The target is a DRBM domain-containing protein from Psathyrellaceae.

Target sequence: MPEIPVTALHNYMQNRGMLHLLSYADIPSGPCDQQVWTIQCKINGAVMGVGTGRDKQQARRLAAQQALQVIRSESH

Starting nanobody binder, numbered sequentially along the chain: EVQLVESGGGLVQAGGSLRLSCAASGRTFGISSFGWFRQAPGKERTFVARITWDSGSTYYADSVKGRFTISRDNAKNTVYLQMNSLKPEDTAIYYCAAFTYEPSGGLNIYWGQGTQVTVSS

All structures and outcomes here come from computed predictions, and none reflects a measured affinity.

## Mutant 1: I109F

The binder's I109, in CDR3, only grazes the target's N44 and M48. Imagine a version that differs only by I109F. How would its predicted affinity compare?

Result: Lower than that of the starting design. F109 packs against the target's I43, M48 and I71, but the binder's T52 stops packing against the target's E74. Fitting the larger ring may shift the binder at a cost elsewhere.

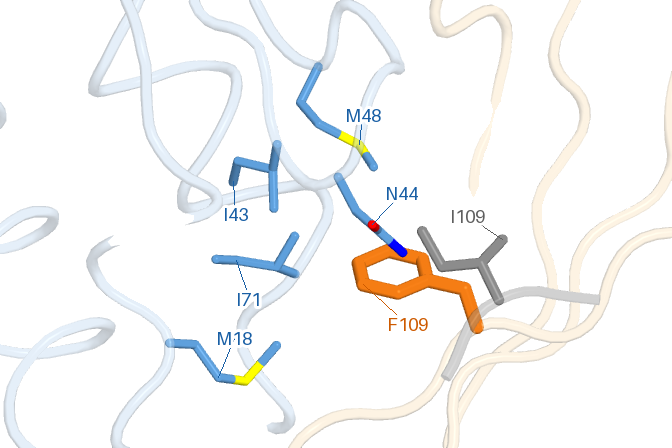
I109F near the target's I43, M48 and I71, with the old side chain gray, the new one orange and target residues blue. In every panel, a dashed line is a polar contact in that particular model; the text counts only contacts that most of the models share.

## Mutant 2: Y101R

The binder's Y101, in CDR3, hydrogen-bonds to the backbone of the target's I71. True or false: Y101R would favor predicted binding?

Result: False; it is predicted to disfavor binding strongly. No reliable bound pose emerges. Arginine can donate hydrogen bonds, but its flexible, charged chain may be a poor substitute for a ring that holds a donor in place.

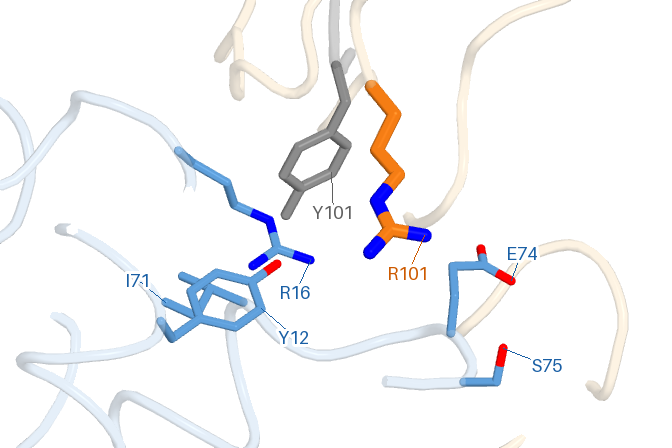
Y101R with the target's Y12, R16 and I71.

## Mutant 3: T52I+Y101R+I109L

The binder's T52, in CDR2, hydrogen-bonds to and packs against the target's E74. Y101 bonds to the target's I71 backbone, and I109 grazes its N44 and M48. Does T52I+Y101R+I109L increase predicted binding, decrease it or leave it unchanged?

Result: Greatly decreased, with no dependable pose. Y101R is damaging alone, so this says little about the other swaps.

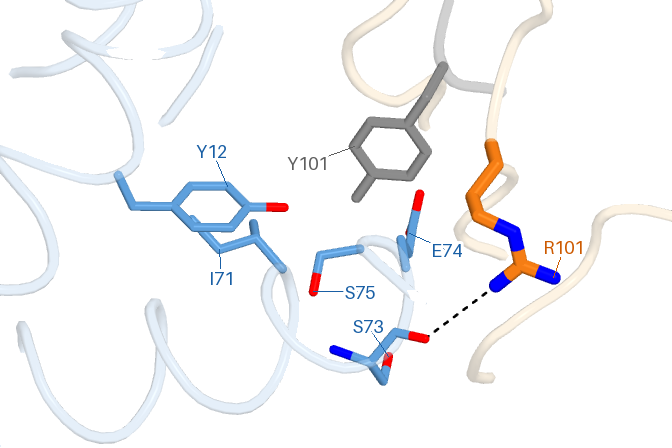
Y101R with the target's Y12, I71 and E74.

## Mutant 4: S57R+Y59G+G105N

In the binder's CDR2, S57 brushes the target's E74, while Y59 packs against its Q66, Q69 and V70. In CDR3, G105 lightly touches the target's R16 and M18. How would modelled affinity compare after S57R+Y59G+G105N?

Result: Far lower, and the binder cannot be placed reliably. Losing the tyrosine's packing against the target helix is a plausible cause, but the swaps cannot be separated.

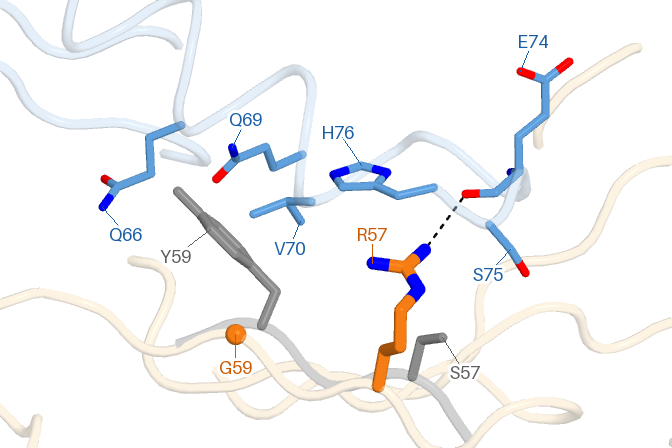
Y59G and S57R with the target's Q66, Q69, V70 and E74.

## Mutant 5: R50I

The binder's R50, in CDR2, hydrogen-bonds to the backbone of the target's Q69, V70 and R72, and packs against V70. True or false: R50I would improve predicted binding?

Result: False; predicted binding falls sharply, leaving no trustworthy pose. Backbone carbonyls at the end of a helix welcome a positively charged donor, and isoleucine probably leaves them without a partner.

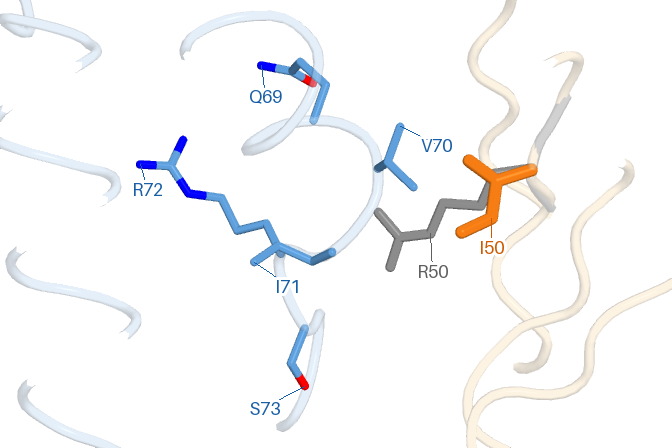
R50I overlaid on the starting pose, with the target's Q69, V70 and R72.

## Mutant 6: R50L+S55W+L107K

The binder's R50 bonds to the end of that target helix. S55, in CDR2, hydrogen-bonds to the target's E74, and L107, in CDR3, packs against its M18. Is binding expected to increase, decrease or stay unchanged with R50L+S55W+L107K?

Result: A large decrease, with the pose unresolved. Leucine cannot make the arginine's hydrogen bonds, tryptophan is much bulkier than serine, and lysine puts charge at a hydrophobic contact. Any of these could contribute.

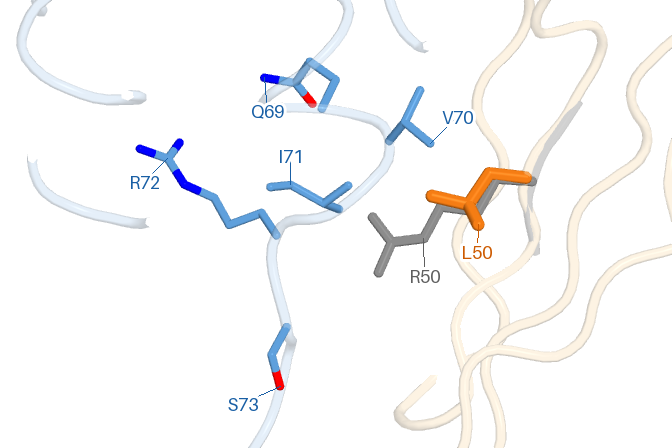
R50L overlaid on the starting pose, with the target's Q69, V70 and R72.

## Mutant 7: Y101M

Imagine that Y101M alone replaces the binder tyrosine that bonds to the target's I71 backbone. How would predicted affinity compare?

Result: Much lower, with no settled pose. Methionine has neither a ring nor a side-chain donor, so hydrophobic bulk alone appears insufficient.

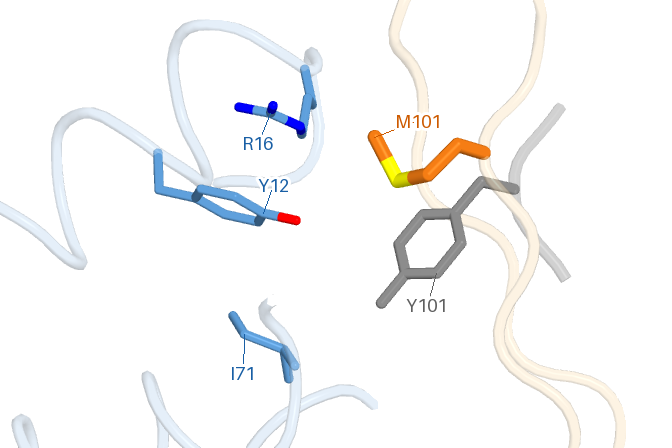
Y101M with the target's Y12, R16 and I71.

## Mutant 8: T52I

The binder's T52 both packs against and hydrogen-bonds to the target's E74. True or false: T52I by itself would favor modelled binding?

Result: False; modelled binding is far weaker, and the pose is uncertain. Isoleucine keeps threonine's branching but lacks its hydroxyl, which seems to matter among the starting design's CDR2 residues.

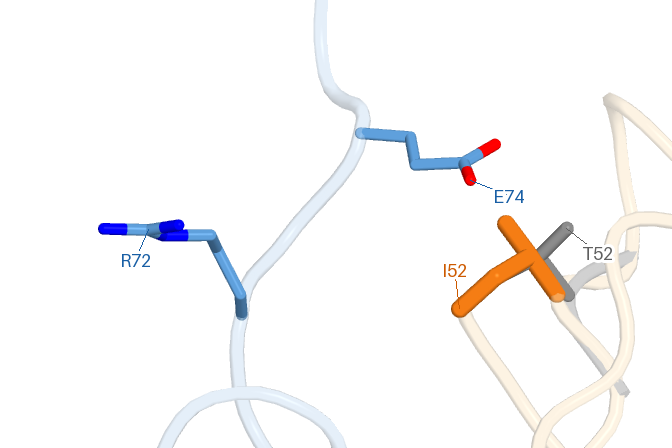
T52I overlaid on the starting pose, with the target's R72 and E74.

## Mutant 9: R50F+S55Q+Y59S

The binder's R50 bonds to the target's backbone around V70, S55 bonds to its E74, and Y59 lies against its Q66, Q69 and V70. Would you classify predicted binding with R50F+S55Q+Y59S as increased, decreased or unchanged?

Result: Sharply decreased, without a credible pose. Losing both the charged donor at 50 and the ring at 59 may loosen the hold on the helix, though no swap is isolated.

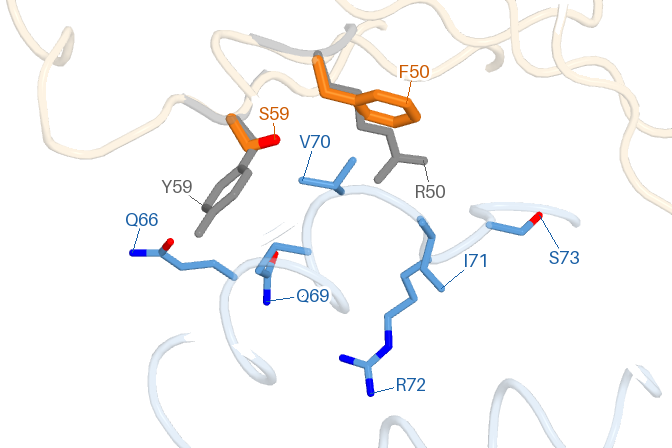
R50F and Y59S overlaid on the starting pose, with the target's Q66, Q69, V70 and R72.

## Mutant 10: Y101F

The binder's Y101 hydrogen-bonds to the target's I71 backbone. Imagine Y101F, which keeps the ring and removes the hydroxyl. How would expected affinity compare?

Result: Far lower, with no reliable placement. So small a change points to the hydroxyl's hydrogen bond as an important anchor.

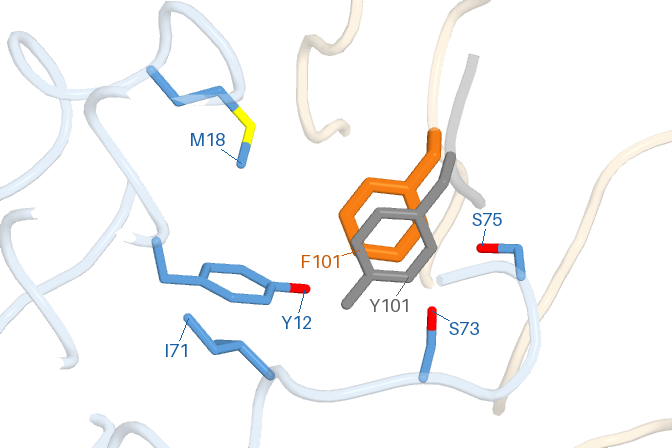
Y101F with the target's Y12, I71 and S73.

## Mutant 11: G105A

The binder's G105 makes only faint contact with the target's R16 and M18. True or false: G105A would favor predicted binding?

Result: False; it is predicted to hurt greatly, and no clear pose remains. The contacts do not explain this. CDR3 may need a backbone shape here that glycine adopts most easily.

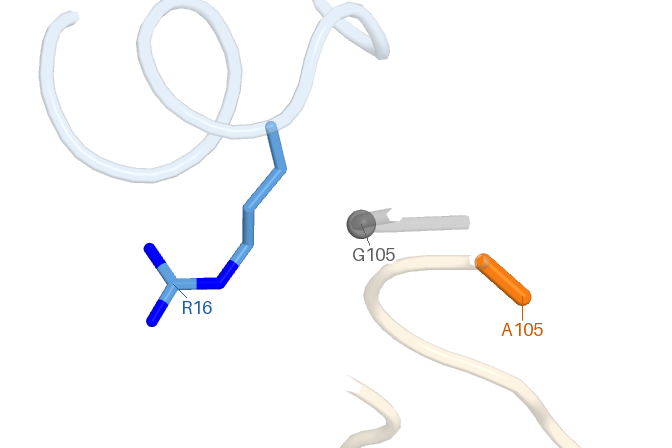
G105A with the target's R16.

## Mutant 12: R50Y+Y59G+Y101F

The binder's R50 and Y101 bond to the target's backbone around I71, and Y59 packs against its Q66, Q69 and V70. Does R50Y+Y59G+Y101F raise, lower or preserve computed binding?

Result: It lowers it greatly, leaving the pose in doubt. Y101F could account for that alone, so the other swaps cannot be judged. The starting design is still the best so far.

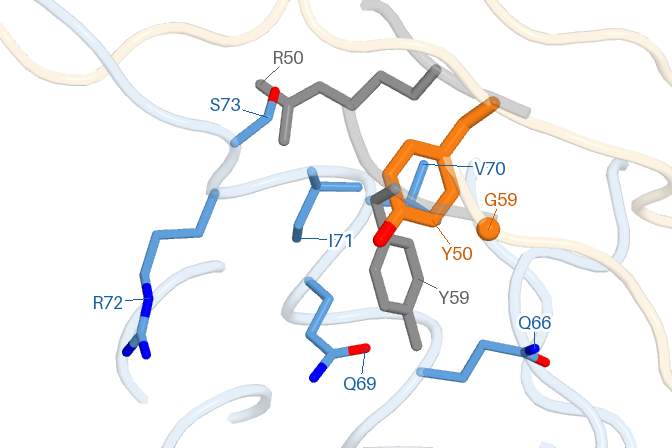
R50Y and Y59G with the target's Q66, Q69, V70 and R72.

## Mutant 13: R50K+T52I+S57D

The binder's R50 bonds to the backbone of the target's Q69, V70 and R72. T52 bonds to the target's E74, which S57 only brushes. Imagine R50K+T52I+S57D. How would its predicted affinity compare?

Result: Higher, so this becomes the best design so far and all three swaps carry forward. K50 keeps the backbone bonds and the packing against V70. I52 only grazes the target's R72 and S73, while D57 hydrogen-bonds to and packs against its S75. The binder's Y59 loses its packing against the target's Q66.

T52I is damaging alone, so its effect depends on its neighbors. The new S75 contact may make up for the lost E74 bond, but no single swap can take the credit.

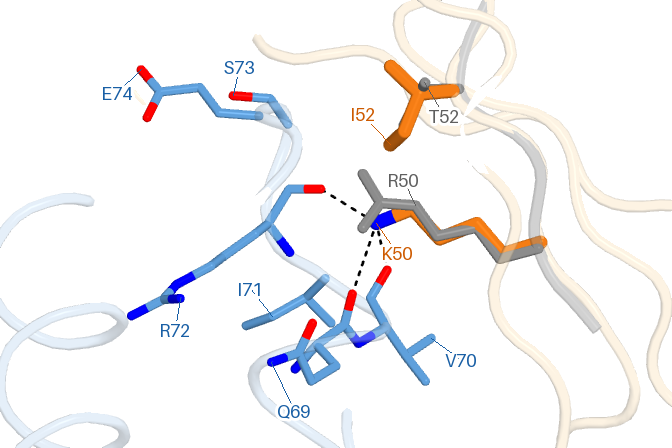
R50K and T52I with the target's Q69, V70, R72, S73 and E74.

## Mutant 14: D57I+F99P+G105T

The binder's D57 now bonds to the target's S75. In CDR3, F99 packs against the target's M48, and G105 skims its R16 and M18. True or false: D57I+F99P+G105T would favor predicted binding over the best design so far?

Result: False; predicted binding drops steeply, with no convincing pose. The mutant removes a polar group and an aromatic ring, and proline and threonine may both distort CDR3. Their separate effects are unknown.

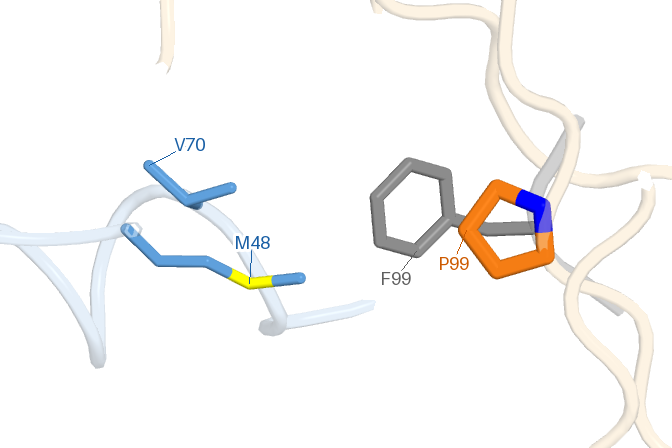
F99P overlaid on the earlier design's pose, with the target's M48 and V70.

## Mutant 15: S32G+Y59W+Y101W

The binder's S32, in CDR1, grazes the target's S73, and Y59 packs against its Q69. Y101 bonds to the target's I71 backbone and packs against S73. Is predicted binding increased, decreased or unchanged by S32G+Y59W+Y101W?

Result: Greatly decreased. G32 makes no steady contact. W59 hydrogen-bonds to the target's Q69 and packs against Q69 and H76. W101 still lies against S73 but loses the I71 bond. That loss is a likely contributor, given Y101F, though it is not isolated here.

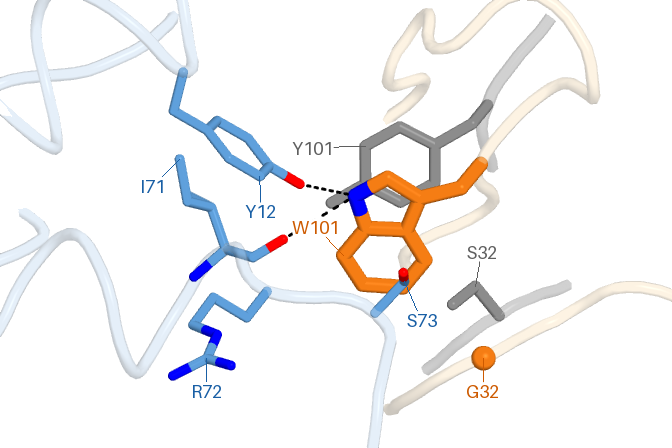
Y101W and S32G with the target's I71, R72 and S73.

## Mutant 16: Y101H

The binder's Y101 bonds to the target's I71 backbone and rests against its S73. Imagine changing only Y101H. How would modelled affinity compare with the best design so far?

Result: Roughly unchanged, and the swap is not kept. H101 preserves both contacts and adds a hydrogen bond to the target's Y12. The binder's S32 now packs against S73, and its G105 backbone bonds to the target's R16. A ring with a suitably placed donor seems to suffice, and the extra contacts bring no clear gain.

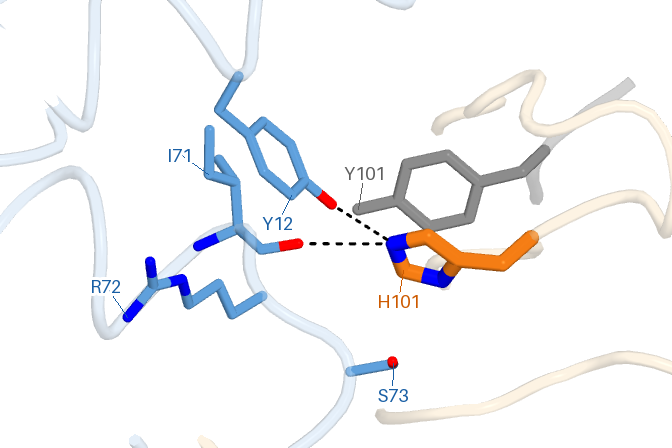
Y101H with the target's Y12, I71 and S73.

## Mutant 17: I109V

The binder's I109 sits at the edge of contact with the target's N44 and M48. True or false: I109V would favor predicted binding?

Result: False; binding is predicted to be far weaker, with no dependable pose. Such light contacts do not explain the loss. Since the larger phenylalanine also fares worse, isoleucine may be the size that best supports CDR3.

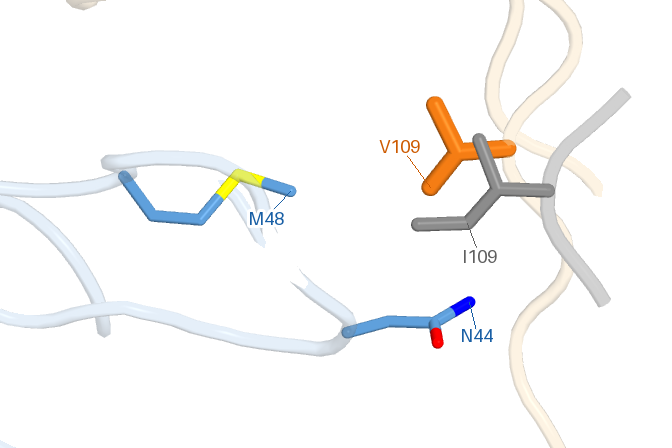
I109V with the target's N44 and M48.

## Mutant 18: G106A

The binder's G106, in CDR3, just brushes the target's R16 and M18. Would you classify expected binding with G106A as increased, decreased or unchanged?

Result: Increased, and the swap joins the best design so far. A106 packs against the target's M18, although the binder's F99 stops packing against its M48. The methyl group probably fills a small space beside M18 and may also steady the loop.

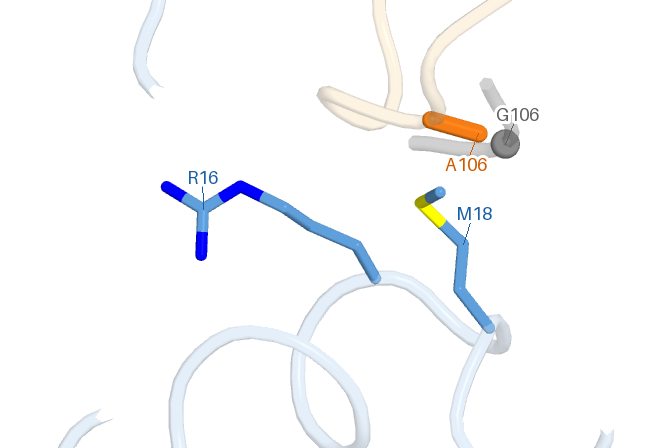
G106A with the target's R16 and M18.

## Mutant 19: A106L

The binder's A106 packs against the target's M18. Imagine extending it with A106L. How would predicted affinity compare?

Result: Lower, so alanine stays. L106 also packs against M18 but gains no new partner. The site probably suits a small side chain, with extra bulk crowding the loop.

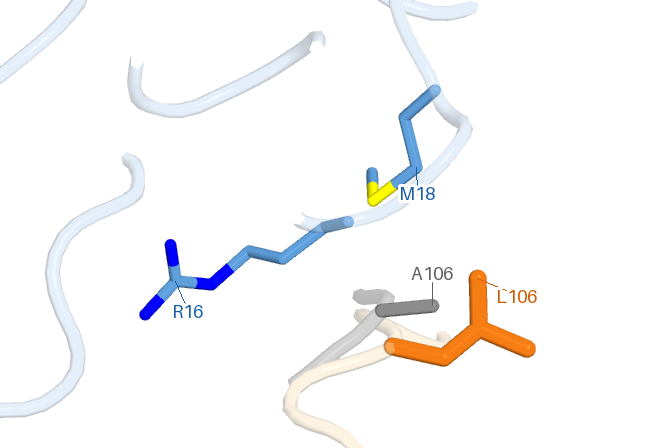
A106L with the target's R16 and M18.

## What this target wants

The best design overall carries R50K+T52I+S57D+G106A. It has a confidently modelled interface and is predicted to bind far better than the starting design.

Final sequence: EVQLVESGGGLVQAGGSLRLSCAASGRTFGISSFGWFRQAPGKERTFVAKIIWDSGDTYYADSVKGRFTISRDNAKNTVYLQMNSLKPEDTAIYYCAAFTYEPSGALNIYWGQGTQVTVSS

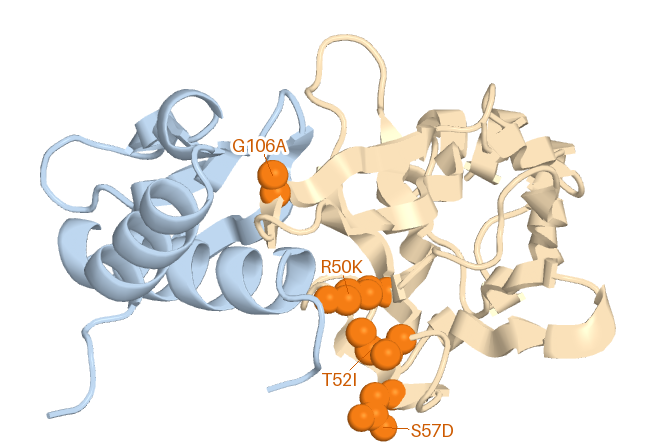
The final complex, with the target pale blue, the binder pale orange and side chains that differ from the start as orange spheres.

The predictions favor hydrogen bonds to the target's backbone from Q69 to R72, where its helix ends. Binder position 50 suits a long, positively charged donor, lysine or arginine. Position 101 suits a ring with a well-placed donor, tyrosine or histidine. Nearby, the binder's Y59 and F99 pack against the target's V70, though neither is varied alone.

The target's M18 favors hydrophobic partners, here a small alanine at binder position 106 and leucine at 107. The binder's framework, never varied, holds the target's strand: F37, F47 and W111 cover A46 and M48, the backbones of R45 and F47 bond to V47, and E44 forms a salt bridge with K42.

The predictions argue against nonpolar residues at binder positions 50 and 101, arginine at 101, extra bulk at 106, and replacing G105 or I109, however light their contacts. Isoleucine at 52 is favored only in company with K50 and D57.